The starting design is a 64-residue minibinder that lies against a SUKH-4 immunity protein from Micromonosporaceae, meeting it with an N-terminal loop and its first and third helices.

Target sequence: MLADETQTWQLLRDCDDPDHLEFPADYRQDRANARFNQLAGGLDAAFGGRCLIDRGQDASFHGRIDIPIVASATGRQLTVVISNFGDLAVLAVDNPGVWDDAETAELLHPVDANRIHRALDELGYTLIREDPLWEPYDGTVMYLREHAAKWWERYFDYL

Starting design: GPGRDITHEEYEERRALKRRLLAILANPGPDAADRLERELDAVPPGSAMYLFVLIAMVKLDEQQ

Here is the predicted structure of the unmutated complex.
Amino acid sequence: MLADETQTWQLLRDCDDPDHLEFPADYRQDRANARFNQLAGGLDAAFGGRCLIDRGQDASFHGRIDIPIVASATGRQLTVVISNFGDLAVLAVDNPGVWDDAETAELLHPVDANRIHRALDELGYTLIREDPLWEPYDGTVMYLREHAAKWWERYFDYL
Amino acid sequence: GPGRDITHEEYEERRALKRRLLAILANPGPDAADRLERELDAVPPGSAMYLFVLIAMVKLDEQQ
């Protein structure tokens, strides 16, 4: 599913459980790993090469898949990041946080975007807008609010 | 112009710090708390990297 900005905010609010900062209450590591492995394989096939995988597993971040510059239509790295929460996925050019959503739309070739969107959707991921993630965290976790976190840290970069 | 929230360099600095912090937590020695304190001193208060080190300190305490 491709979420718009309003749907993105609803998901960020709905997934925000103060009792579960790294993994959701219903987290099934074997299912999450299998689905991520299927995503990586699908992206390898769609782009005709091996993507780089980073699986730092002790955070809200599930994994990252880098589509190399030689495989993208624009010659820029495409980065897919998967959260442990809410089936949430982000697609960035270069790295998350570098380009806003409007800039990303200009830098992202439609063919590449469609390949990534289909791979995510077929596996039940929700591709969300990135701009809300870089807003100050104002959810239910007091420690994060007190330390000027962003929504990005909550779902993709909580240590 | 770009409305960026962080730079490419800053993103990579966050990844490098996270790897160092996770390495300390995975195999803490007797100096783990001192190493985390040095990391905290090296980053600006109120930054995302400062928050990462604070979380690592909490996690270290929970292991003990």
């Amino acid at each position: 599913m491709l979420a718009d900005e309003t749907q993105t905010w609803q998901l960020l609010r709905d997934c925000d459980d103060p009792d579960h900062l790294e993994f959701p209450a219903d987290y099934r590591q074997d299912r999450a790993n299998a689905r991520f492995n299927q995503l990586a394989g699908g992206l390898d096939a769609a782009f005709g090469g091996r993507c780089l995988i980073d699986r730092g597993q002790d955070a809200s971040f599930h994994g990252r898949i880098d589509i190399p510059i030689v495989a993208s239509a624009t010659g820029r790295q495409l980065t897919v990041v998967i959260s442990n929460f809410g089936d949430l996925a982000v697609l960035a050019v270069d790295n998350p946080g570098v380009w806003d959503d409007a800039e990303t739309a200009e830098l992202l070739h439609p063919v590449d975007a469609n390949r990534i969107h289909r791979a995510l959707d077929e596996l039940g991921y929700t591709l969300i807008r990135e701009d809300p993630l870089w807003e100050p965290y104002d959810g239910t976790v007091m420690y994060l609010r007190e330390h000027a976190a962003k929504w990005w840290e909550r779902y993709f970069d909580y240590l | 112009g770009p409305g960026r929230d962080i730079t490419h360099e800053e993103y990579e600095e966050r990844r490098a710090l996270k790897r160092r912090l996770l390495a300390i937590l995975a195999n803490p020695g007797p100096d783990a708390a001192d190493r985390l304190e040095r990391e905290l001193d090296a980053v600006p208060p109120g930054s995302a990297m400062y928050l990462f080190v604070l979380i690592a300190m909490v996690k270290l305490d929970e292991q003990q």

The binder's loop rests on target Gly97, Val98 and Trp134. Helix 1 runs from target Asn95 past Glu153 and Asp157 to the C-terminal Leu159, while helix 3 reaches from target Tyr143 to that same leucine. All structures and binding effects described here are predicted, not measured. Each step makes one mutation in the template, meaning the best binder so far.

According to the structural model, Leu21→Ala decreases binding to the target. This helix 1 leucine leans against target Leu159, whereas alanine makes no lasting contact. Lost hydrophobic packing is a likely cause, although the salt bridge from binder Arg14 to target Glu153 also disappears.

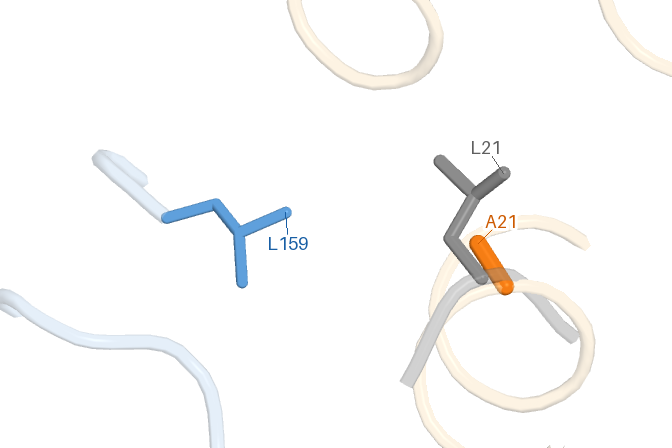
Leu21→Ala beside target Leu159, with the old side chain in gray, the new one in orange and target residues in blue. Throughout, dashed lines are the polar contacts of just the one model drawn; the discussion ignores those that don't recur across predictions.

Relative to the template, Lys59→Asp makes the predicted interaction weaker. From helix 3, lysine forms a salt bridge with target Glu22 and hydrogen bonds to the target backbone at Asp58 and Leu159. Aspartate keeps none of these, presumably because it is short, negative and unable to donate such bonds.

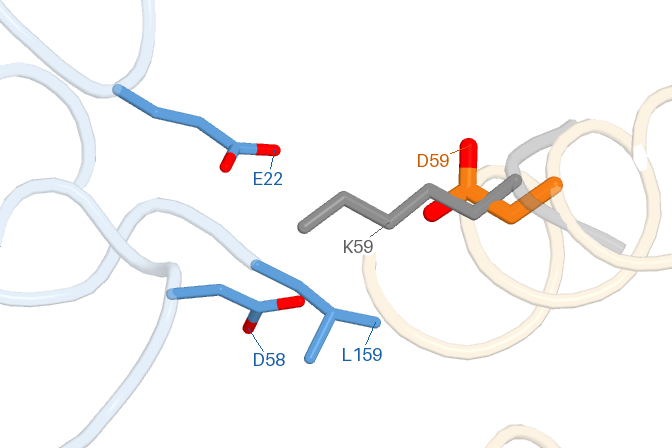
Lys59→Asp with target Glu22, Asp58 and Leu159.

After Val58→Arg, the computed affinity is higher. Valine at this helix 3 position has no steady partner, while the longer arginine grazes target Tyr143 and Tyr158. Elsewhere, binder Tyr11 trades a hydrogen bond to target Arg64 for contact with Trp152. Added reach may help, though such light contacts hardly explain the gain. Arg58 joins the template.

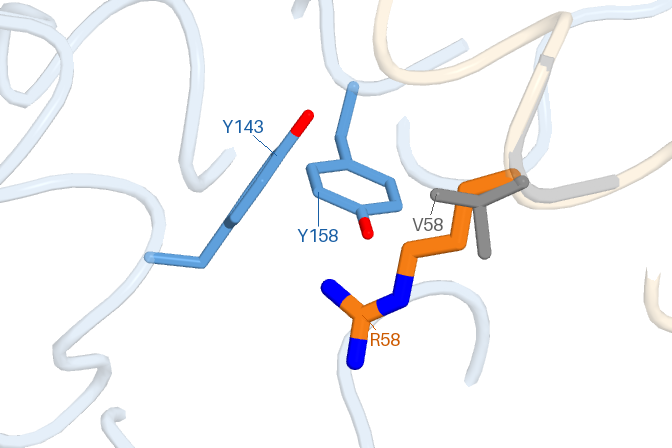
Val58→Arg with target Tyr143 and Tyr158.

When Arg14→Asn is introduced into the template, modelled binding is greatly weakened. The helix 1 arginine forms salt bridges with target Glu153 and Asp157, and the short, neutral asparagine engages neither. This acidic patch appears to need a positive charge on a long side chain.

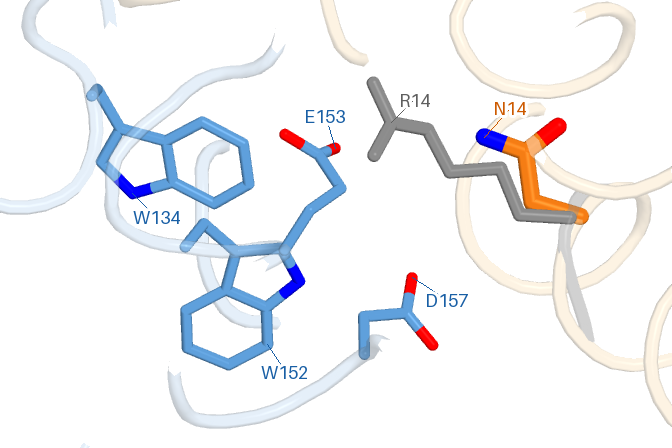
Arg14→Asn with target Trp134, Trp152, Glu153 and Asp157.

The likely effect of Tyr11→Arg is that binding gets much weaker. Tyrosine, on helix 1, nestles against target Asn95, Pro96 and Trp152. Arginine gives up that fit and brings a positive charge close to target Arg64, and the binder's loop loses contacts with target Gly97. Lost packing and repulsion probably both contribute.

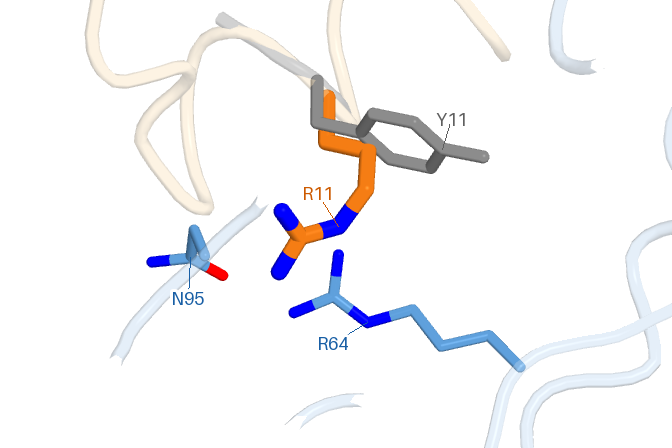
Tyr11→Arg with target Arg64 and Asn95, the old binder overlaid on the new pose.

In the structural model, Asp5→His increases binding. The loop aspartate only skims target Gly97 and Lys150. Histidine settles against target Gly97 and Trp134, hydrogen-bonds to Asp131 and pairs its backbone with that of Gly97. Binder Gly3 and Arg4 also gain backbone hydrogen bonds to target Val98, although Arg4 lets go of target Asp131 and Trp134. Replacing an acid with a ring that can donate a hydrogen bond seems to seat the whole loop better. His5 is carried forward.

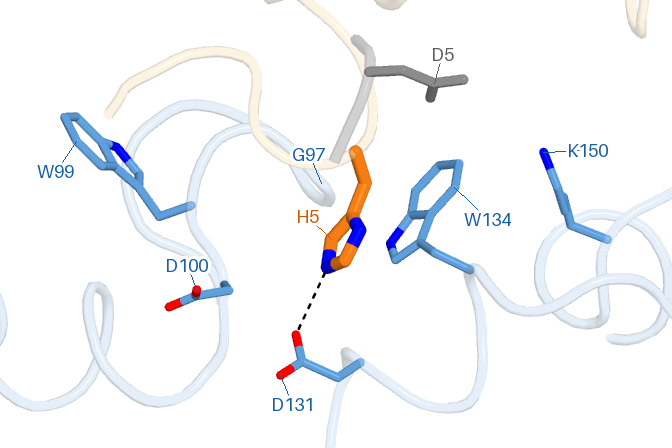
Asp5→His with target Gly97, Asp131, Trp134 and their neighbors.

Compared with the new template, Gly1→Met makes the predicted interaction neither stronger nor weaker. Either residue hydrogen-bonds to target Glu103 through its backbone, which requires no particular side chain. Gly1 stays.

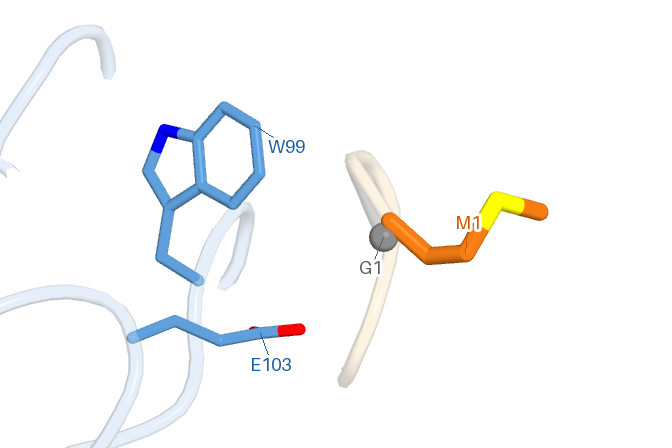
Gly1→Met with target Trp99 and Glu103.

After His5→Gln, the expected affinity is lower. Glutamine preserves the contacts with target Gly97 and Trp134 but misses the hydrogen bond to Asp131, and binder residues 1 to 3 lose contacts too. This suggests that histidine's particular geometry helps hold the loop in place.

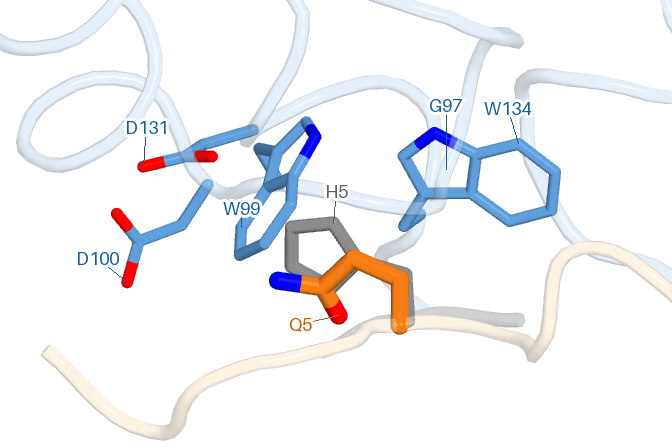
His5→Gln with target Gly97, Asp131 and Trp134.

When Ala56→Thr is introduced, predicted binding is essentially unchanged. Both side chains sit on helix 3 at the fringe of target Leu159, and threonine's hydroxyl finds no partner on the target. The template keeps alanine.

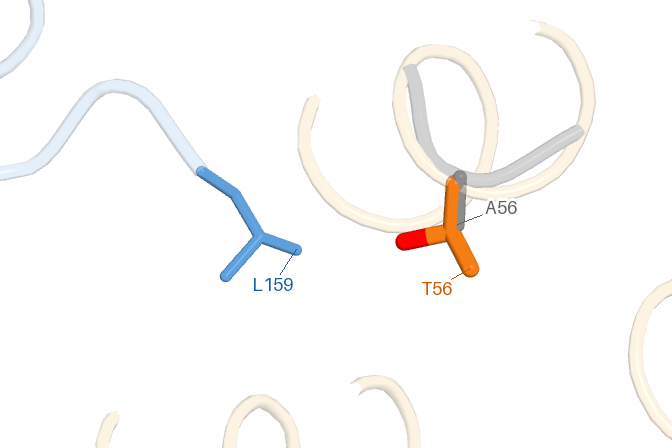
Ala56→Thr beside target Leu159.

Leu22→Thr is likely to leave binding about the same. This helix 1 position exchanges contact with target Leu159 for contact with Gln57, so one may offset the other. The mutation is not kept.

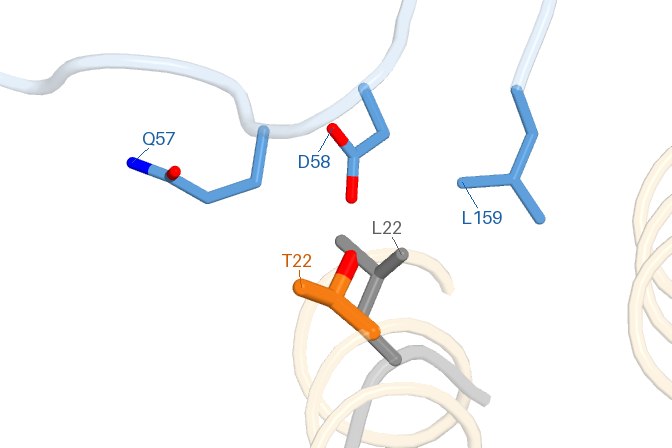
Leu22→Thr with target Gln57, Asp58 and Leu159.

According to the model, Arg4→Lys leaves binding unaffected. Lysine retains the loop's backbone bond to target Val98, the packing against Trp99 and Asp100, and the salt bridge to Asp100. Only the bridge to target Glu103 goes, and it appears dispensable. Arg4 remains.

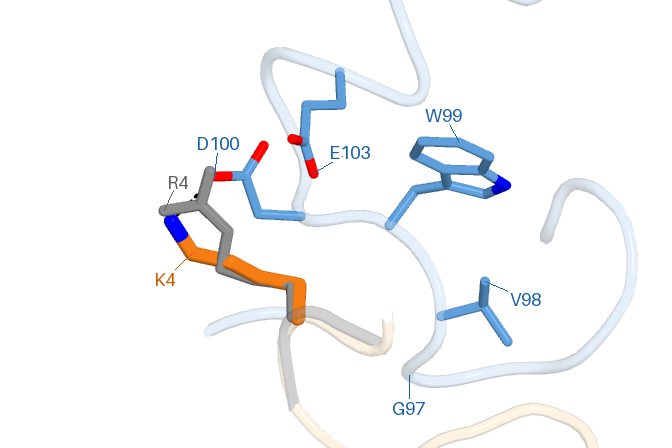
Arg4→Lys with target Val98, Trp99, Asp100 and Glu103.

Relative to the template, Arg58→Leu makes no real difference to the computed interaction. Leucine lies against target Tyr143 as arginine does, which suggests that the earlier gain here owes more to reach than to charge. The template retains arginine.

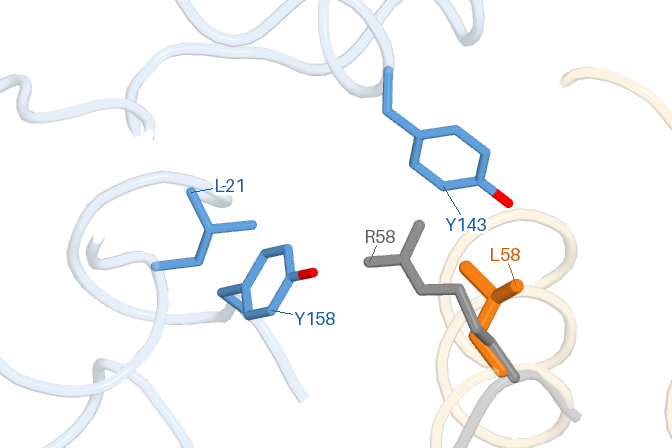
Arg58→Leu with the target's Leu21, Tyr143 and Tyr158.

After His5→Pro, the modelled affinity is lower. Proline still touches target Gly97 and Trp134, but the hydrogen bonds to Gly97 and Asp131 vanish, as do the loop's backbone bonds to target Val98. Proline has no backbone NH and restricts the chain's shape, which probably disrupts this strand-like pairing.

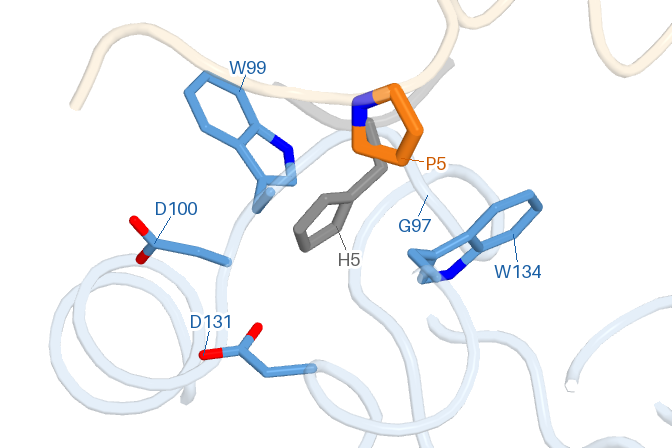
His5→Pro with target Gly97, Asp131 and Trp134.

With Lys18→Phe in the template, predicted binding is left much as it was. On helix 1, lysine forms a salt bridge with target Asp157 and touches Leu159. Phenylalanine instead rests against target Gln57, Asp157 and Leu159, so broader packing may repay the lost charge pair. Lys18 stays.

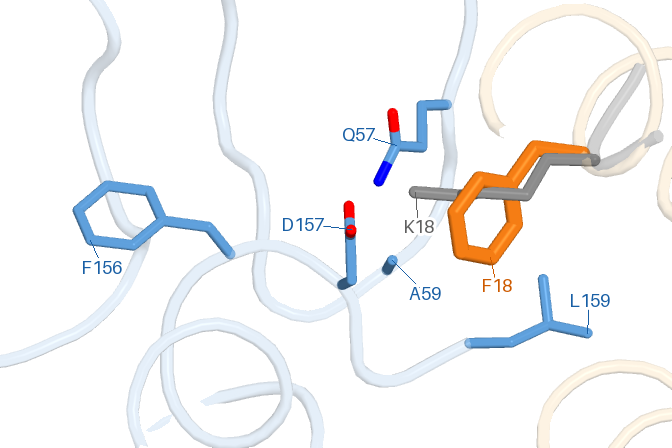
Lys18→Phe with target Gln57, Asp157 and Leu159.

The likely effect of Leu54→Ser is that binding gets neither stronger nor weaker. In the current template, this helix 3 leucine only brushes target Tyr143 and His147, and serine does the same. There seems to be little to lose, and the template is unchanged.

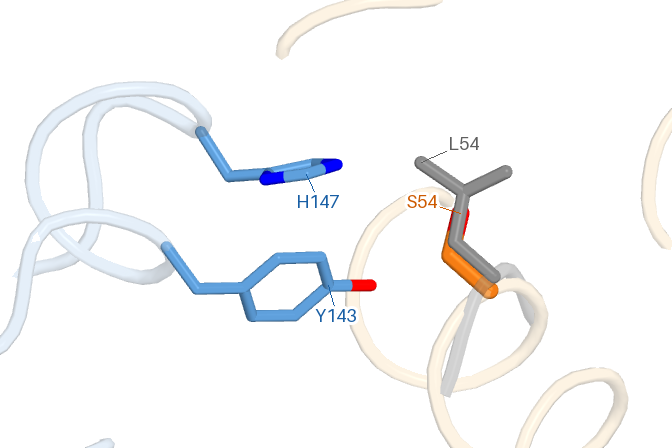
Leu54→Ser with target Tyr143 and His147.

The structural model indicates that His8→Phe decreases binding. Histidine, early in helix 1, hydrogen-bonds to target Asn95, which phenylalanine's nonpolar ring cannot do. Binder His5 also loses its bond to target Asp131. An aromatic ring alone is apparently not enough here.

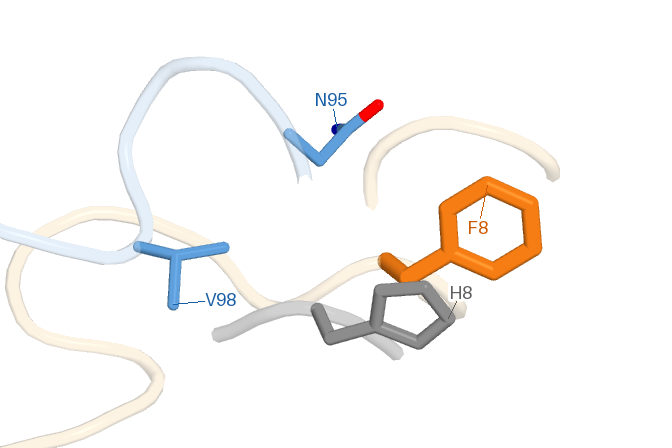
His8→Phe with target Asn95 and Val98.

Against the template, Arg15→Glu leaves the predicted interaction about as strong. The helix 1 arginine pairs with target Asp54 but sits close to the positive Arg64. Glutamate faces like charges of its own at target Asp54 and Asp157, while binder Tyr11 regains its hydrogen bond to target Arg64. These mixed surroundings may explain why neither charge is preferred. Arg15 is retained.

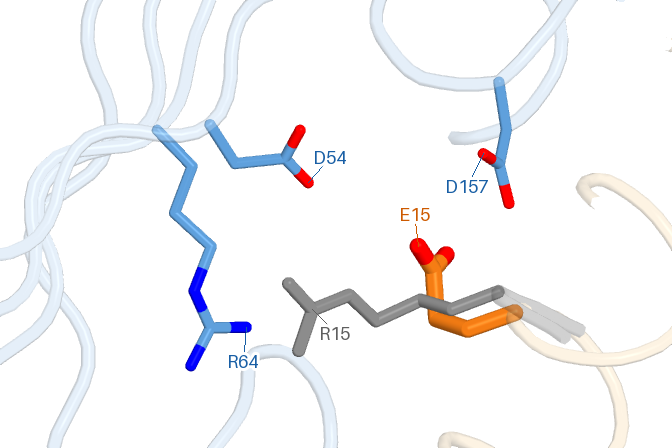
Arg15→Glu with target Asp54, Arg64 and Asp157.

After Gly1→Lys, the computed affinity is about the same. The backbone bond to target Glu103 gives way to glancing contacts with Val98, Trp99 and Glu103. No salt bridge forms, perhaps because the chain end is mobile, and glycine stays.

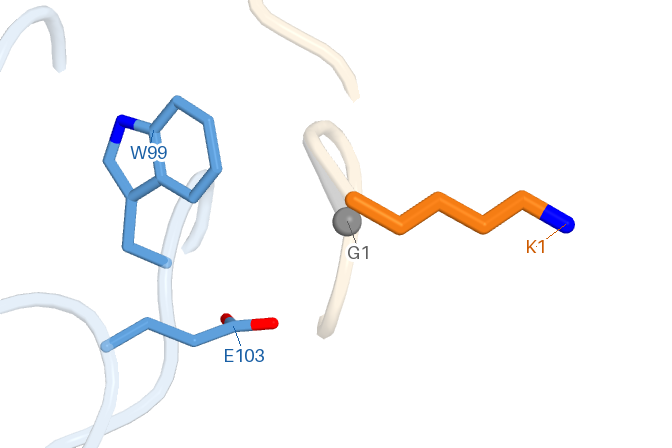
Gly1→Lys with target Trp99 and Glu103.

When Ile55→Gln is introduced, modelled binding is essentially unchanged. Isoleucine, on helix 3, sits against target Tyr158 and Leu159. Glutamine touches target Tyr143 and Leu159 and hydrogen-bonds to the latter's backbone, plausibly an even trade. This step is not carried forward.

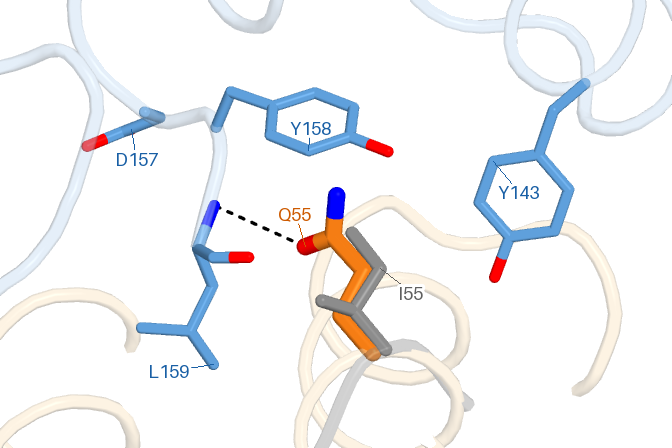
Ile55→Gln with target Tyr143, Tyr158 and Leu159.

The best design overall combines Val58→Arg and Asp5→His, and it is predicted to bind far better than the starting design, with a confidently modelled interface.

Final design: GPGRHITHEEYEERRALKRRLLAILANPGPDAADRLERELDAVPPGSAMYLFVLIAMRKLDEQQ

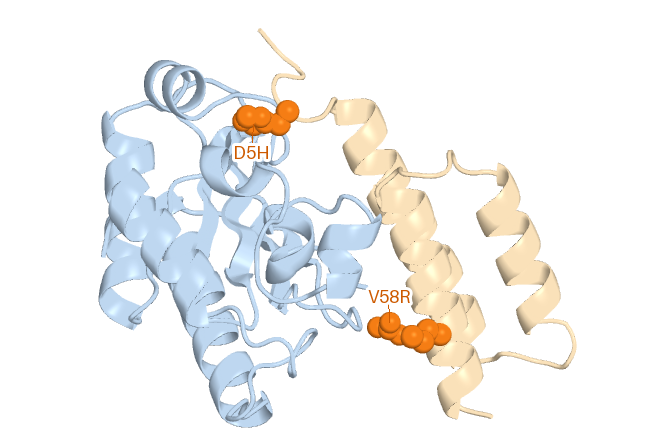
The final complex, with the target in pale blue, the binder in pale orange and the side chains from Asp5→His and Val58→Arg as orange spheres.

For this target, the predictions favor above all two residues on the binder's first helix: an aromatic Tyr11 against target Asn95, Pro96 and Trp152, and a long, positive Arg14 facing target Glu153 and Asp157. They also favor a hydrogen-bonding His8 beside target Asn95, a hydrophobic Leu21 on target Leu159, and a positive Lys59 near target Glu22. In the binder's loop, histidine is preferred at position 5, where it meets target Asp131 and Trp134 and seems to support backbone pairing with Gly97 and Val98. Binder position 58 appears to want a side chain that reaches target Tyr143, charged or not.

Binder positions 1, 4, 15, 18, 22, 54, 55 and 56 tolerate the mutations tried, each taken alone. The predictions argue against shortening Leu21 to alanine, removing the positive side chain at 14 or 59, placing a positive charge at 11 next to target Arg64, and giving up the hydrogen bonds at 5 or 8.